The target was an EVE domain-containing protein from Eubacteriales.

Target sequence: MTSWVIPCNEKYYNHRDAFANLEYIDWRQSTNVEIGDEVYIYVGQSVGAILYKCNVINVDMNTCSDNDMEYNINGQLSTVGRYMRLKLVQSFEDGKFPRKALLENGLKTVQGPTKATEQLIAYLEQ

Starting minibinder sequence: QQGIDVDIEVLIEEYGYGKNARAILEVVADAAIEKMKENGYRKEDAIYLVEQTAKHYLHDAKEKLSPEEYEEVKAEVEELVEEYKKRVLAQ

This is the structural model for those sequences.
């Protein structure tokens, strides 16, 4: 089991409504993630924090569900590629895991999906 | 969620907006190459990261620049994307 940190830009994705309304979210897959892995969603610009913990429940999907499309915004729509299916485990308040604290506890730059270090996982699980 | 996993605004804040497209794409391409070594990124995943960084950069530029300035930046970015894609493919 691997834990991942994956950035989300709220300019292009309505994460708050998606995680509130969808039972699972089909997320673009760019790594060799496996079923049973954990994903922490880091929401950047204006938030700057990890807001969601998810489990990976499916991988290597050739398309995403039609329900996910309405939460992508600003013309960033493409069904081409592979997708992983995420199920929300826990939401966090905006101030709980801010960028500054994440960097102090083992997060590096969040430019693309990154494996979480043991230090970062221990911090996130407190 | 169909978009790219990049926090482009942090990169713009660090390297500046406009004429710094090369610096931003180089940072992302270098990170993508390192992730191929460490995180199981395939070449297509690294290419995707470069392409989506450029897409987000141009989307922001289109909102902030005149149409003429935007077309100049777009042409430059498209050339840079092909340059960095070739670098990733050569790995």
């Amino acid at each position: 089991m691997t834990s991942w940190v994956i950035p989300c830009n709220e300019k292009y994705y309505n994460h708050r409504d998606a995680f509130a309304n969808l039972e699972y979210i089909d997320w673009r897959q760019s790594t060799n993630v496996e079923i049973g892995d954990e994903v922490y969603i880091y929401v950047g610009q204006s938030v700057g924090a990890i807001l969601y913990k998810c489990n990976v429940i499916n991988v290597d999907m050739n398309t995403c569900s039609d329900n996910d499309m309405e939460y992508n915004i600003n013309g960033q729509l493409s069904t081409v590629g592979r997708y992983m299916r995420l199920k929300l485990v826990q939401s966090f308040e905006d101030g709980k895991f801010p960028r500054k604290a994440l960097l102090e506890n083992g997060l590096k730059t969040v430019q693309g999906p990154t494996k979480a270090t043991e230090q970062l996982i221990a911090y996130l699980e407190q | 969620q169909q978009g790219i996993d990049v926090d482009i605004e942090v990169l713009i804040e660090e390297y500046g907006y406009g004429k710094n497209a090369r610096a931003i794409l180089e940072v992302v391409a270098d990170a993508a190459i390192e992730k191929m070594k460490e995180n199981g990124y395939r070449k297509e995943d690294a290419i995707y990261l470069v392409e989506q960084t450029a897409k987000h950069y141009l989307h922001d530029a289109k909102e902030k620049l005149s149409p003429e300035e935007y077309e100049e930046v777009k042409a430059e970015v498209e050339e840079l994307v092909e340059e960095y894609k070739k670098r990733v493919l050569a790995q």

Every structure here was computed rather than measured, as was every verdict on whether a swap strengthened binding, weakened it or left it alone.

## Variant 1: Position 39

Asn39→Asp, in the binder's second helix, was predicted to leave binding about the same. Asn39 had rested against target Lys115, and the similarly sized Asp did too, while also reaching target Trp4. A negative charge near that lysine brought no evident advantage, so the starting design remained the current lead.

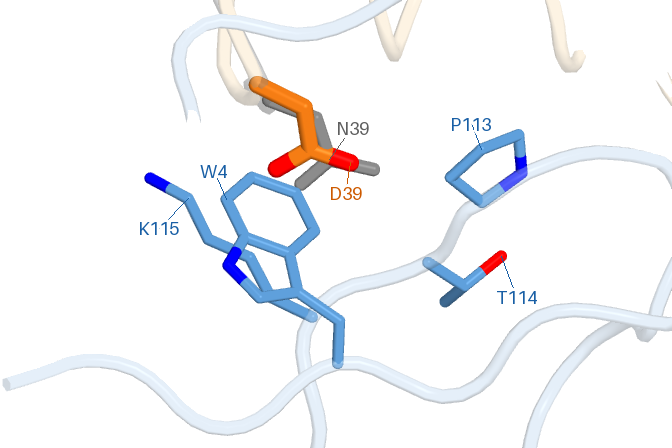
Asn39→Asp near target Trp4 and Lys115, with the old side chain in gray, the new one in orange and target residues in blue. Only one of the repeated predictions is pictured each time, with dashes for its possible hydrogen bonds; the text follows the consensus of the predictions, so the two can differ.

## Variant 2: Position 35

Lys35→Gly, also in the second helix, was predicted to boost binding greatly. The lysine had lain against target Gly112 and hydrogen-bonded to Thr114, whereas glycine made no lasting contact. Elsewhere, binder Asp7 gained a hydrogen bond to target Tyr42 and packed against Tyr42 and Gly44. Removing the long side chain may have let the binder settle more comfortably. This variant became the current lead.

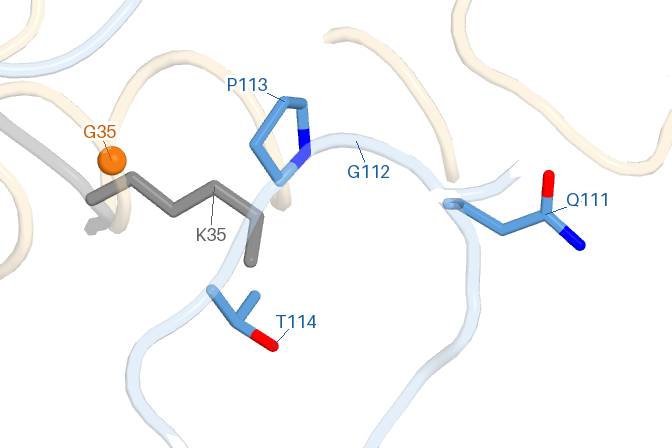
Lys35→Gly beside the target stretch from Gln111 to Thr114.

## Variant 3: Positions 11, 60 and 63

Leu11→Ile, Asp60→Glu and Glu63→Asp together were expected to make little difference. In the first helix, Ile11 only grazed the target Gln111 that leucine had packed against. In the third, Glu60 kept a salt bridge to target Lys11, while the shorter Asp63 lost its own. Two acids on that lysine seemed unnecessary. The current lead stayed.

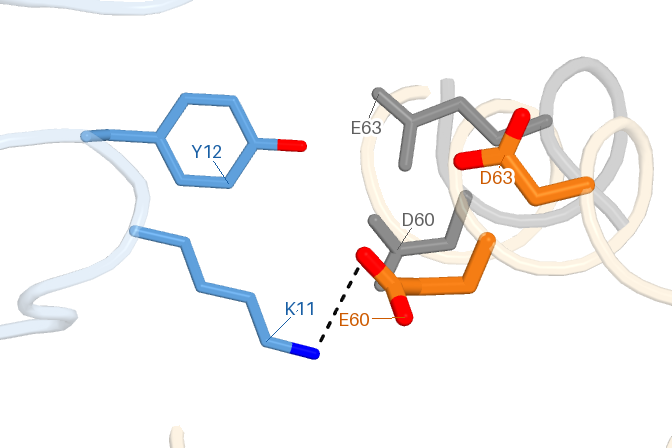
Asp60→Glu and Glu63→Asp near target Lys11 and Tyr12.

## Variant 4: Positions 38, 39 and 42

The combination of Glu38→Phe, Asn39→Gly and Arg42→Ala was expected to hurt badly and was dropped. In the current lead, binder Glu38 and Asn39 ended the second helix with hydrogen bonds to target Lys115, Asn39 also met target Trp4 and Asn32, and loop residue Arg42 lay against target Arg82. The variant could not be placed reliably on the target, leaving no new contacts to interpret.

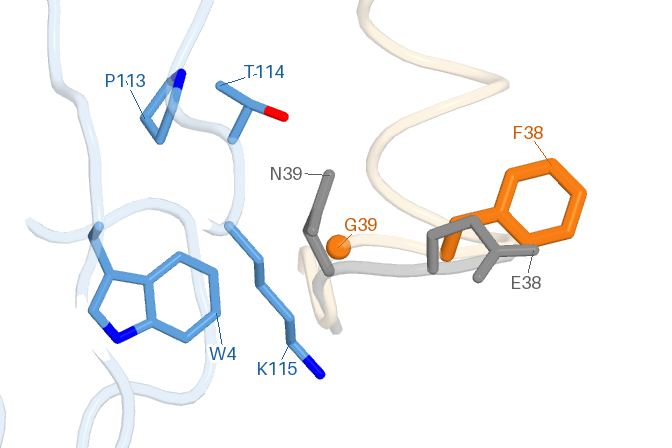
Asn39→Gly and Glu38→Phe with target Trp4 and Pro113 to Lys115.

## Variant 5: Positions 2, 7 and 59

Gln2→Ser, Asp7→Trp and His59→Ile were predicted to diminish binding. In the binder's N-terminal loop, the short Ser2 gave up glutamine's contacts with target Met69, Asn72 and Leu77. Trp7 lay against target Arg99 and Thr109, abandoning aspartate's hydrogen bonds to Tyr42, Gln45 and Gln111. Third-helix Ile59 touched target Tyr12 but could not hydrogen-bond as histidine had, and binder Gln1 lost bonds too. These polar losses plausibly added up, and the swaps were discarded.

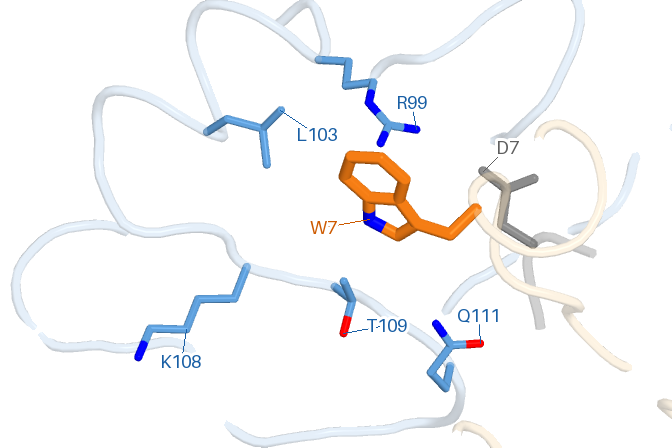
Asp7→Trp near target Arg99, Thr109 and Gln111, with the old binder laid onto the new pose.

## Variant 6: Positions 2, 9 and 39

With Gln2→Asn, Glu9→Pro and Asn39→His, predicted binding held steady. Asn2 kept only the contact with target Leu77. Pro9, in the first helix, traded a salt bridge to target Lys11 for packing on Gln45, and His39 preserved the hydrogen bond to the target's Lys115 backbone. A new salt bridge between binder Asp7 and target Arg99 may have offset the losses. Nothing was carried forward.

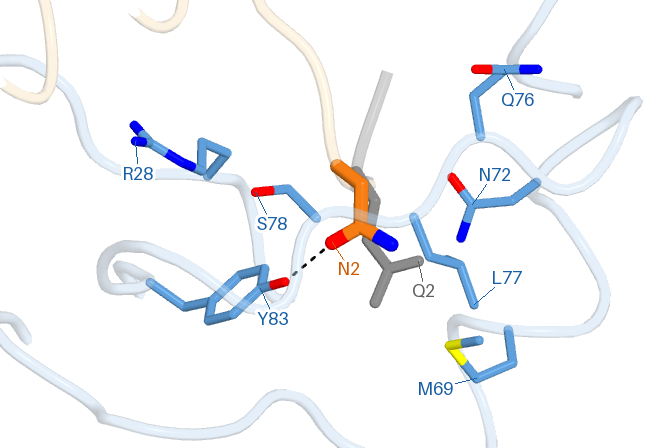
Gln2→Asn among target residues including Met69, Asn72 and Leu77.

## Variant 7: Positions 6, 14 and 40

Val6→Ile, Glu14→Asn and Gly40→His were predicted to diminish binding sharply and were rejected. Ile6 packed on target Gln111 as valine had, and first-helix position 14 stayed clear of the target. In the loop after the second helix, Gly40 had barely met the target, but His40 took over binder Asn39's contact with target Trp4 and its backbone pairing with Asn32. Crowding there was a plausible cause, though unproven with three swaps.

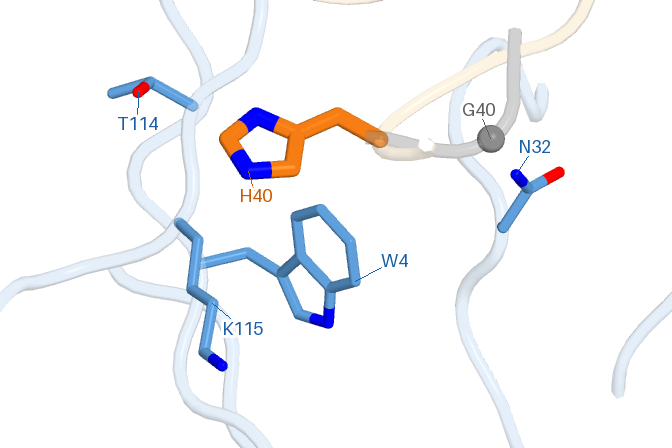
Gly40→His near target Trp4, Asn32 and Lys115.

## Variant 8: Position 5

Asp5→Glu, in the N-terminal loop, was expected neither to help nor to hurt. Both acids paired with target Gly112 through the backbone and packed on Pro113. The longer glutamate reached target Ser30 with a hydrogen bond but left Pro7, apparently an even trade. The current lead kept Asp5.

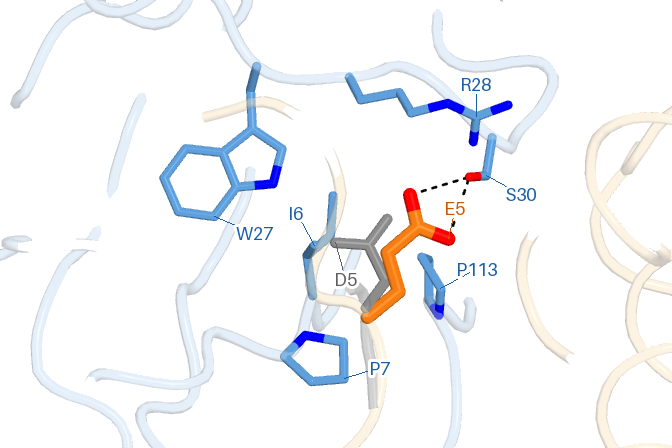
Asp5→Glu near target Pro7, Ser30 and Pro113.

## Variant 9: Position 8

Ile8→Ser, in the first helix, had little predicted effect and was not kept. Isoleucine had only brushed target Asn9 and Gln111, and serine made no steady contact. Although neighboring binder Asp7 changed some partners, the interface seemed to depend little on a hydrophobic side chain here.

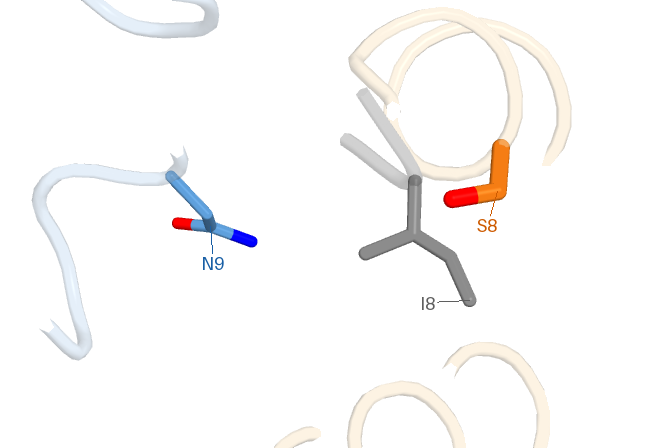
Ile8→Ser beside target Asn9.

## Variant 10: Position 40

On its own, Gly40→Asn was expected to hurt. Asn40 packed on target Trp4 and Asn32 and formed backbone hydrogen bonds with Thr31 and Asn32, much more than glycine had done. However, binder Asn39 lost target Trp4, and binder Asp7 lost its bonds to target Tyr42 and Gln45. As with histidine, a side chain here seemed to displace existing contacts. Glycine, which also allows unusual backbone angles, stayed.

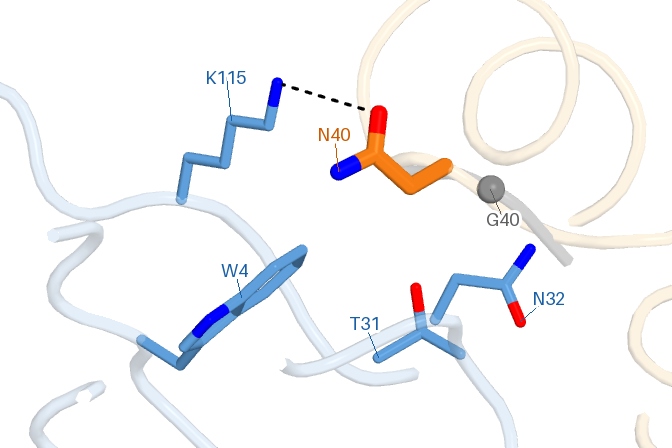
Gly40→Asn with target Trp4, Thr31, Asn32 and Lys115.

## Variant 11: Position 38

Reversing a charge with Glu38→Lys left predicted binding essentially unchanged. Both residues hydrogen-bonded to target Lys115 through their own backbone, which probably explained why the side chain's charge mattered so little. The current lead retained Glu38.

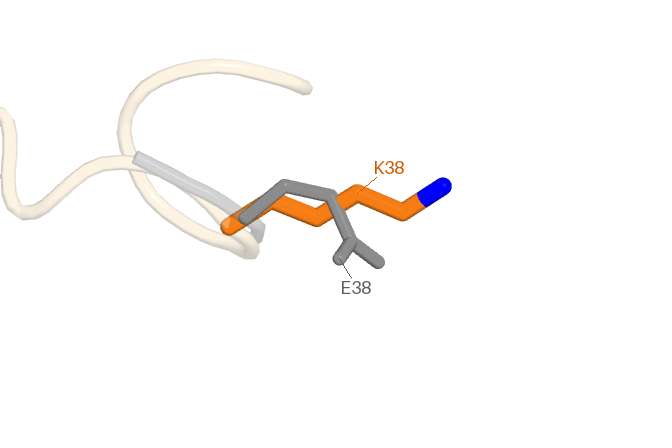
Glu38→Lys, with no target residue close enough to be drawn.

## Variant 12: Positions 27, 38 and 42

Val27→Ile, Glu38→Leu and Arg42→Ile were expected to hurt considerably. Second-helix Ile27, like valine, scarcely touched target Gln111. Leu38 lost the backbone bond to target Lys115, and Ile42 drew away from target Arg82. Relieving the closeness of two positive charges might have seemed useful, but any benefit was outweighed. These modest contact changes did not fully explain the drop, and the variant was set aside.

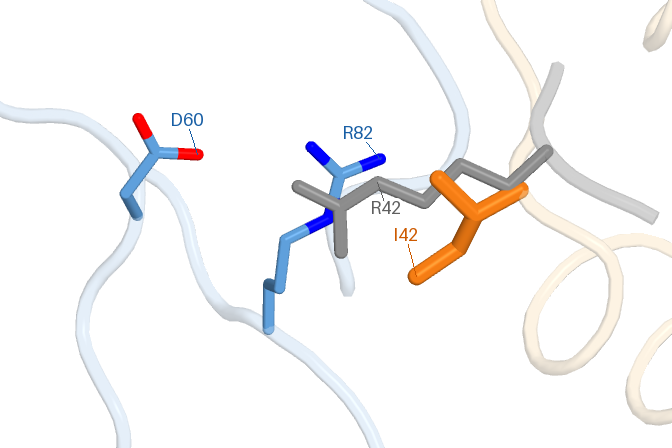
Arg42→Ile near target Asp60 and Arg82.

## Variant 13: Positions 2, 7 and 8

Gln2→Ser, Asp7→Tyr and Ile8→Tyr were predicted to preserve binding at about the same level. Ser2 left target Met69, Asn72 and Leu77, Asp7's hydrogen bonds vanished, and neither tyrosine found a steady partner. The binder shifted, bringing its Val6 onto target Arg99 and its Asn39 into a bond with target Thr114. The contacts did not explain why so much loss was tolerated. The current lead was unchanged.

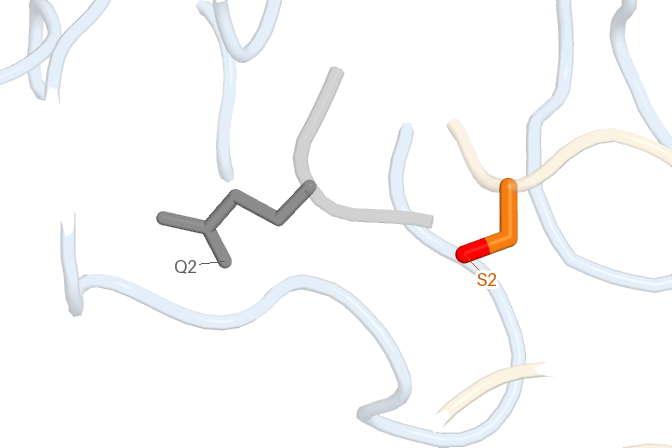
Gln2→Ser, with the old binder laid onto the new pose and no target residue near enough to draw.

## Variant 14: Positions 2, 5 and 7

Predicted binding diminished with Gln2→Ser, Asp5→Ala and Asp7→Tyr, so they were not adopted. Ser2 and Tyr7 again made little contact. Ala5 touched target Asn9 in place of Pro7 and Pro113, and its backbone no longer paired with Gly112. Comparison with the previous variant suggested that losing this anchor mattered, although the two also differed at position 8.

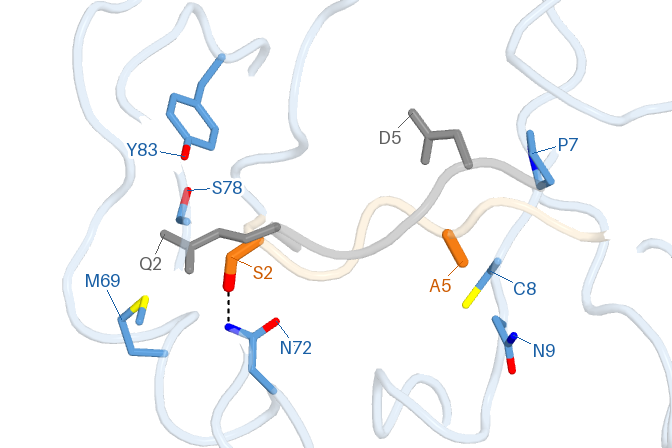
Gln2→Ser and Asp5→Ala near target Pro7, Asn9 and Asn72.

## Variant 15: Positions 39, 45 and 55

Asn39→Ile, Asp45→Tyr and Lys55→His were expected to hurt as a group. Ile39 still packed on target Trp4 but lost the hydrogen bond to Lys115. In the third helix, Tyr45 lay against target Ser30 and Pro113, giving up aspartate's salt bridge to Arg82, while His55 lost a faint contact with target Gln76. The added packing probably could not replace the polar interactions. The current lead stood.

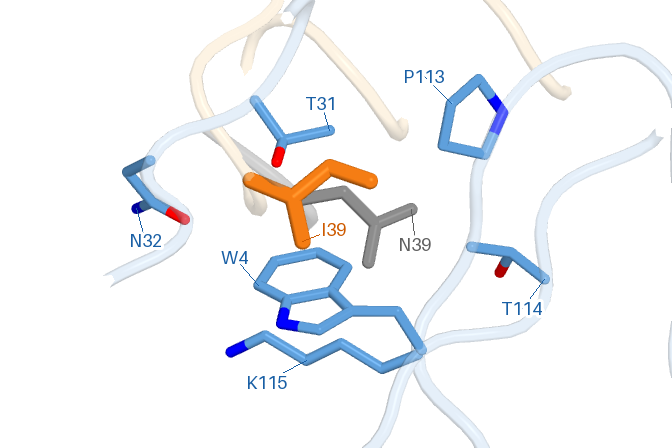
Asn39→Ile with target Trp4, Thr31, Asn32 and Lys115.

## Variant 16: Position 10

No real change in binding was predicted for Val10→Gln in the first helix. Valine had packed on target Gln45 and Arg99. Glutamine kept Arg99 and used its amide to hydrogen-bond with target Gln111, while binder Asp7 lost target Tyr42. The exchange appeared to balance out, and Val10 remained.

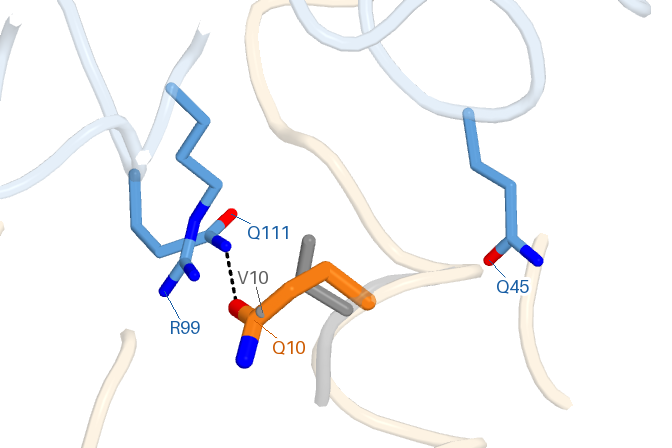
Val10→Gln among target Gln45, Arg99 and Gln111.

## Variant 17: Positions 27, 38 and 41

Val27→Leu, Glu38→Asp and Tyr41→Glu were predicted to diminish binding severely. Leu27 packed more fully on target Gln111, but Asp38 lost the bond to Lys115. Loop residue Tyr41 had covered target Thr31 and Pro113 and bonded to the proline's backbone, whereas Glu41 reached only Ser30 and Thr31. The binder moved, and its Gln1 lost hydrogen bonds to target Asp26, Trp27 and Arg28. Losing the aromatic ring may have contributed, and none of the swaps was kept.

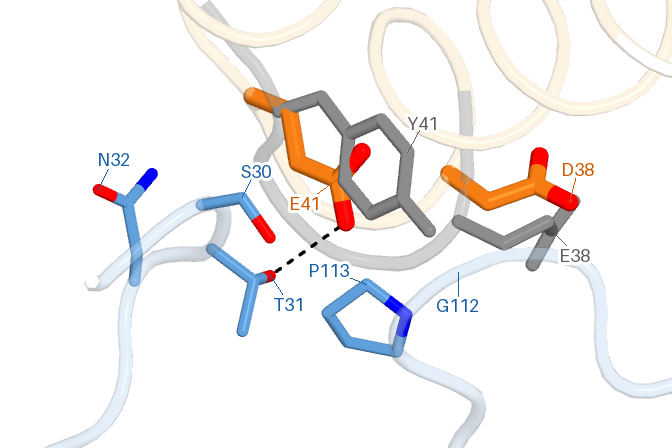
Tyr41→Glu and Glu38→Asp near target Ser30, Thr31 and Pro113.

## Variant 18: Positions 5, 60 and 63

Asp5→Glu, Asp60→Gln and Glu63→Asp were predicted to boost binding, making this the current lead. Glu5 retained target Gly112 and Pro113, packed on Ile6 and hydrogen-bonded to Trp27 and Ser30. Neutral Gln60 replaced a salt bridge to target Lys11 with a hydrogen bond, and Asp63 let go of that lysine. Binder Asp7 gained backbone pairing with target Val110, though Asn39 lost target Trp4 and Asn32. A better-seated N-terminal loop may have helped, but Glu5 alone had been neutral, so the credit belonged to the combination.

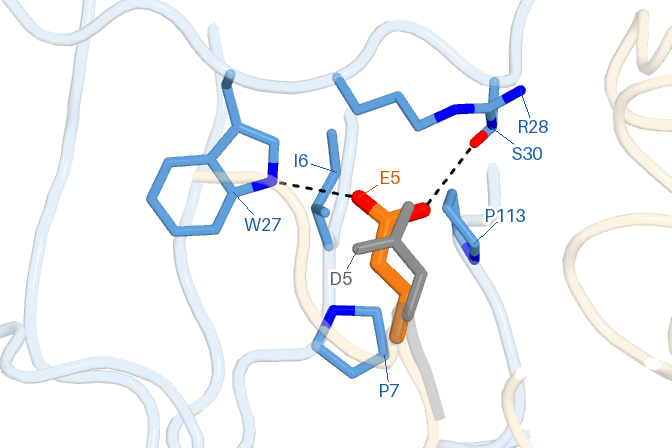
Asp5→Glu with target Ile6, Trp27, Ser30 and Pro113.

## Variant 19: Positions 41, 55 and 60

Tyr41→Trp, Lys55→Phe and Gln60→Met were expected to hurt substantially and were discarded. Trp41 kept tyrosine's contacts and added target Gly112, and Phe55 left target Gln76 to pack on Tyr12. Met60 lost the hydrogen bond to target Lys11. Binder Ile4, Val6 and Asp7 each lost a contact as well, suggesting that the added bulk unsettled the N-terminal loop.

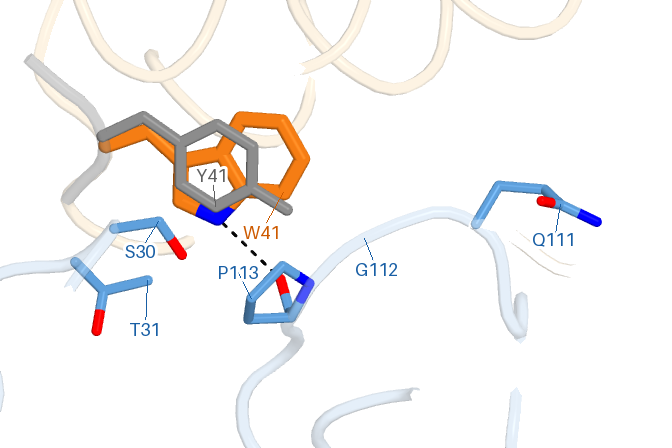
Tyr41→Trp near target Thr31, Gly112 and Pro113.

## What the predictions favor

Variant 18 was the best design overall, carrying Asp5→Glu, Lys35→Gly, Asp60→Gln and Glu63→Asp. Its modelled interface was confident, and it was predicted to bind far better than the starting design.

Final sequence: QQGIEVDIEVLIEEYGYGKNARAILEVVADAAIEGMKENGYRKEDAIYLVEQTAKHYLHQAKDKLSPEEYEEVKAEVEELVEEYKKRVLAQ

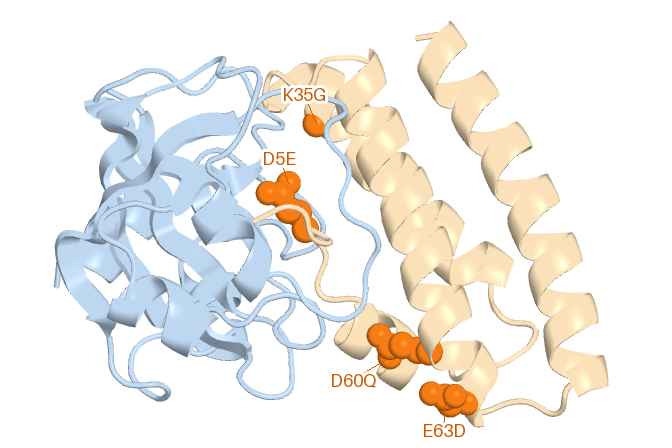
The final complex, with the target in pale blue, the binder in pale orange and side chains that differ from the start as orange spheres.

The predictions favored room at two binder positions. Glycine at 35, beside target Gly112 and Thr114, gave the largest gain, and glycine at 40, beside target Asn32, did better than asparagine.

They also favored an N-terminal loop rich in hydrogen bonds. Binder Gln1 paired with the target's Asp26 to Arg28 strand, an acid at 5 sat by target Trp27, Ser30 and Gly112, and Asp7 linked target Tyr42, Gln45 and Val110. Aromatic replacements at 7 never accompanied a gain, though one such variant broke even.

Further along, the preferred binder residues were Tyr41 on target Pro113, Asp45 between target Arg28 and Arg82, His59 on target Tyr12, and a polar or acidic residue at 60 for target Lys11. Evidence for these came from the modelled contacts and from grouped swaps, so their individual importance remained uncertain. Positions 8, 10 and 39 each tolerated a different side chain, and 38 accepted lysine.

The changes to avoid, on these predictions, were adding a side chain at 40 and trading several polar contacts for hydrophobic bulk. Replacing Tyr41 or Arg42 also called for caution, since every variant that did so fared far worse, albeit always alongside other swaps.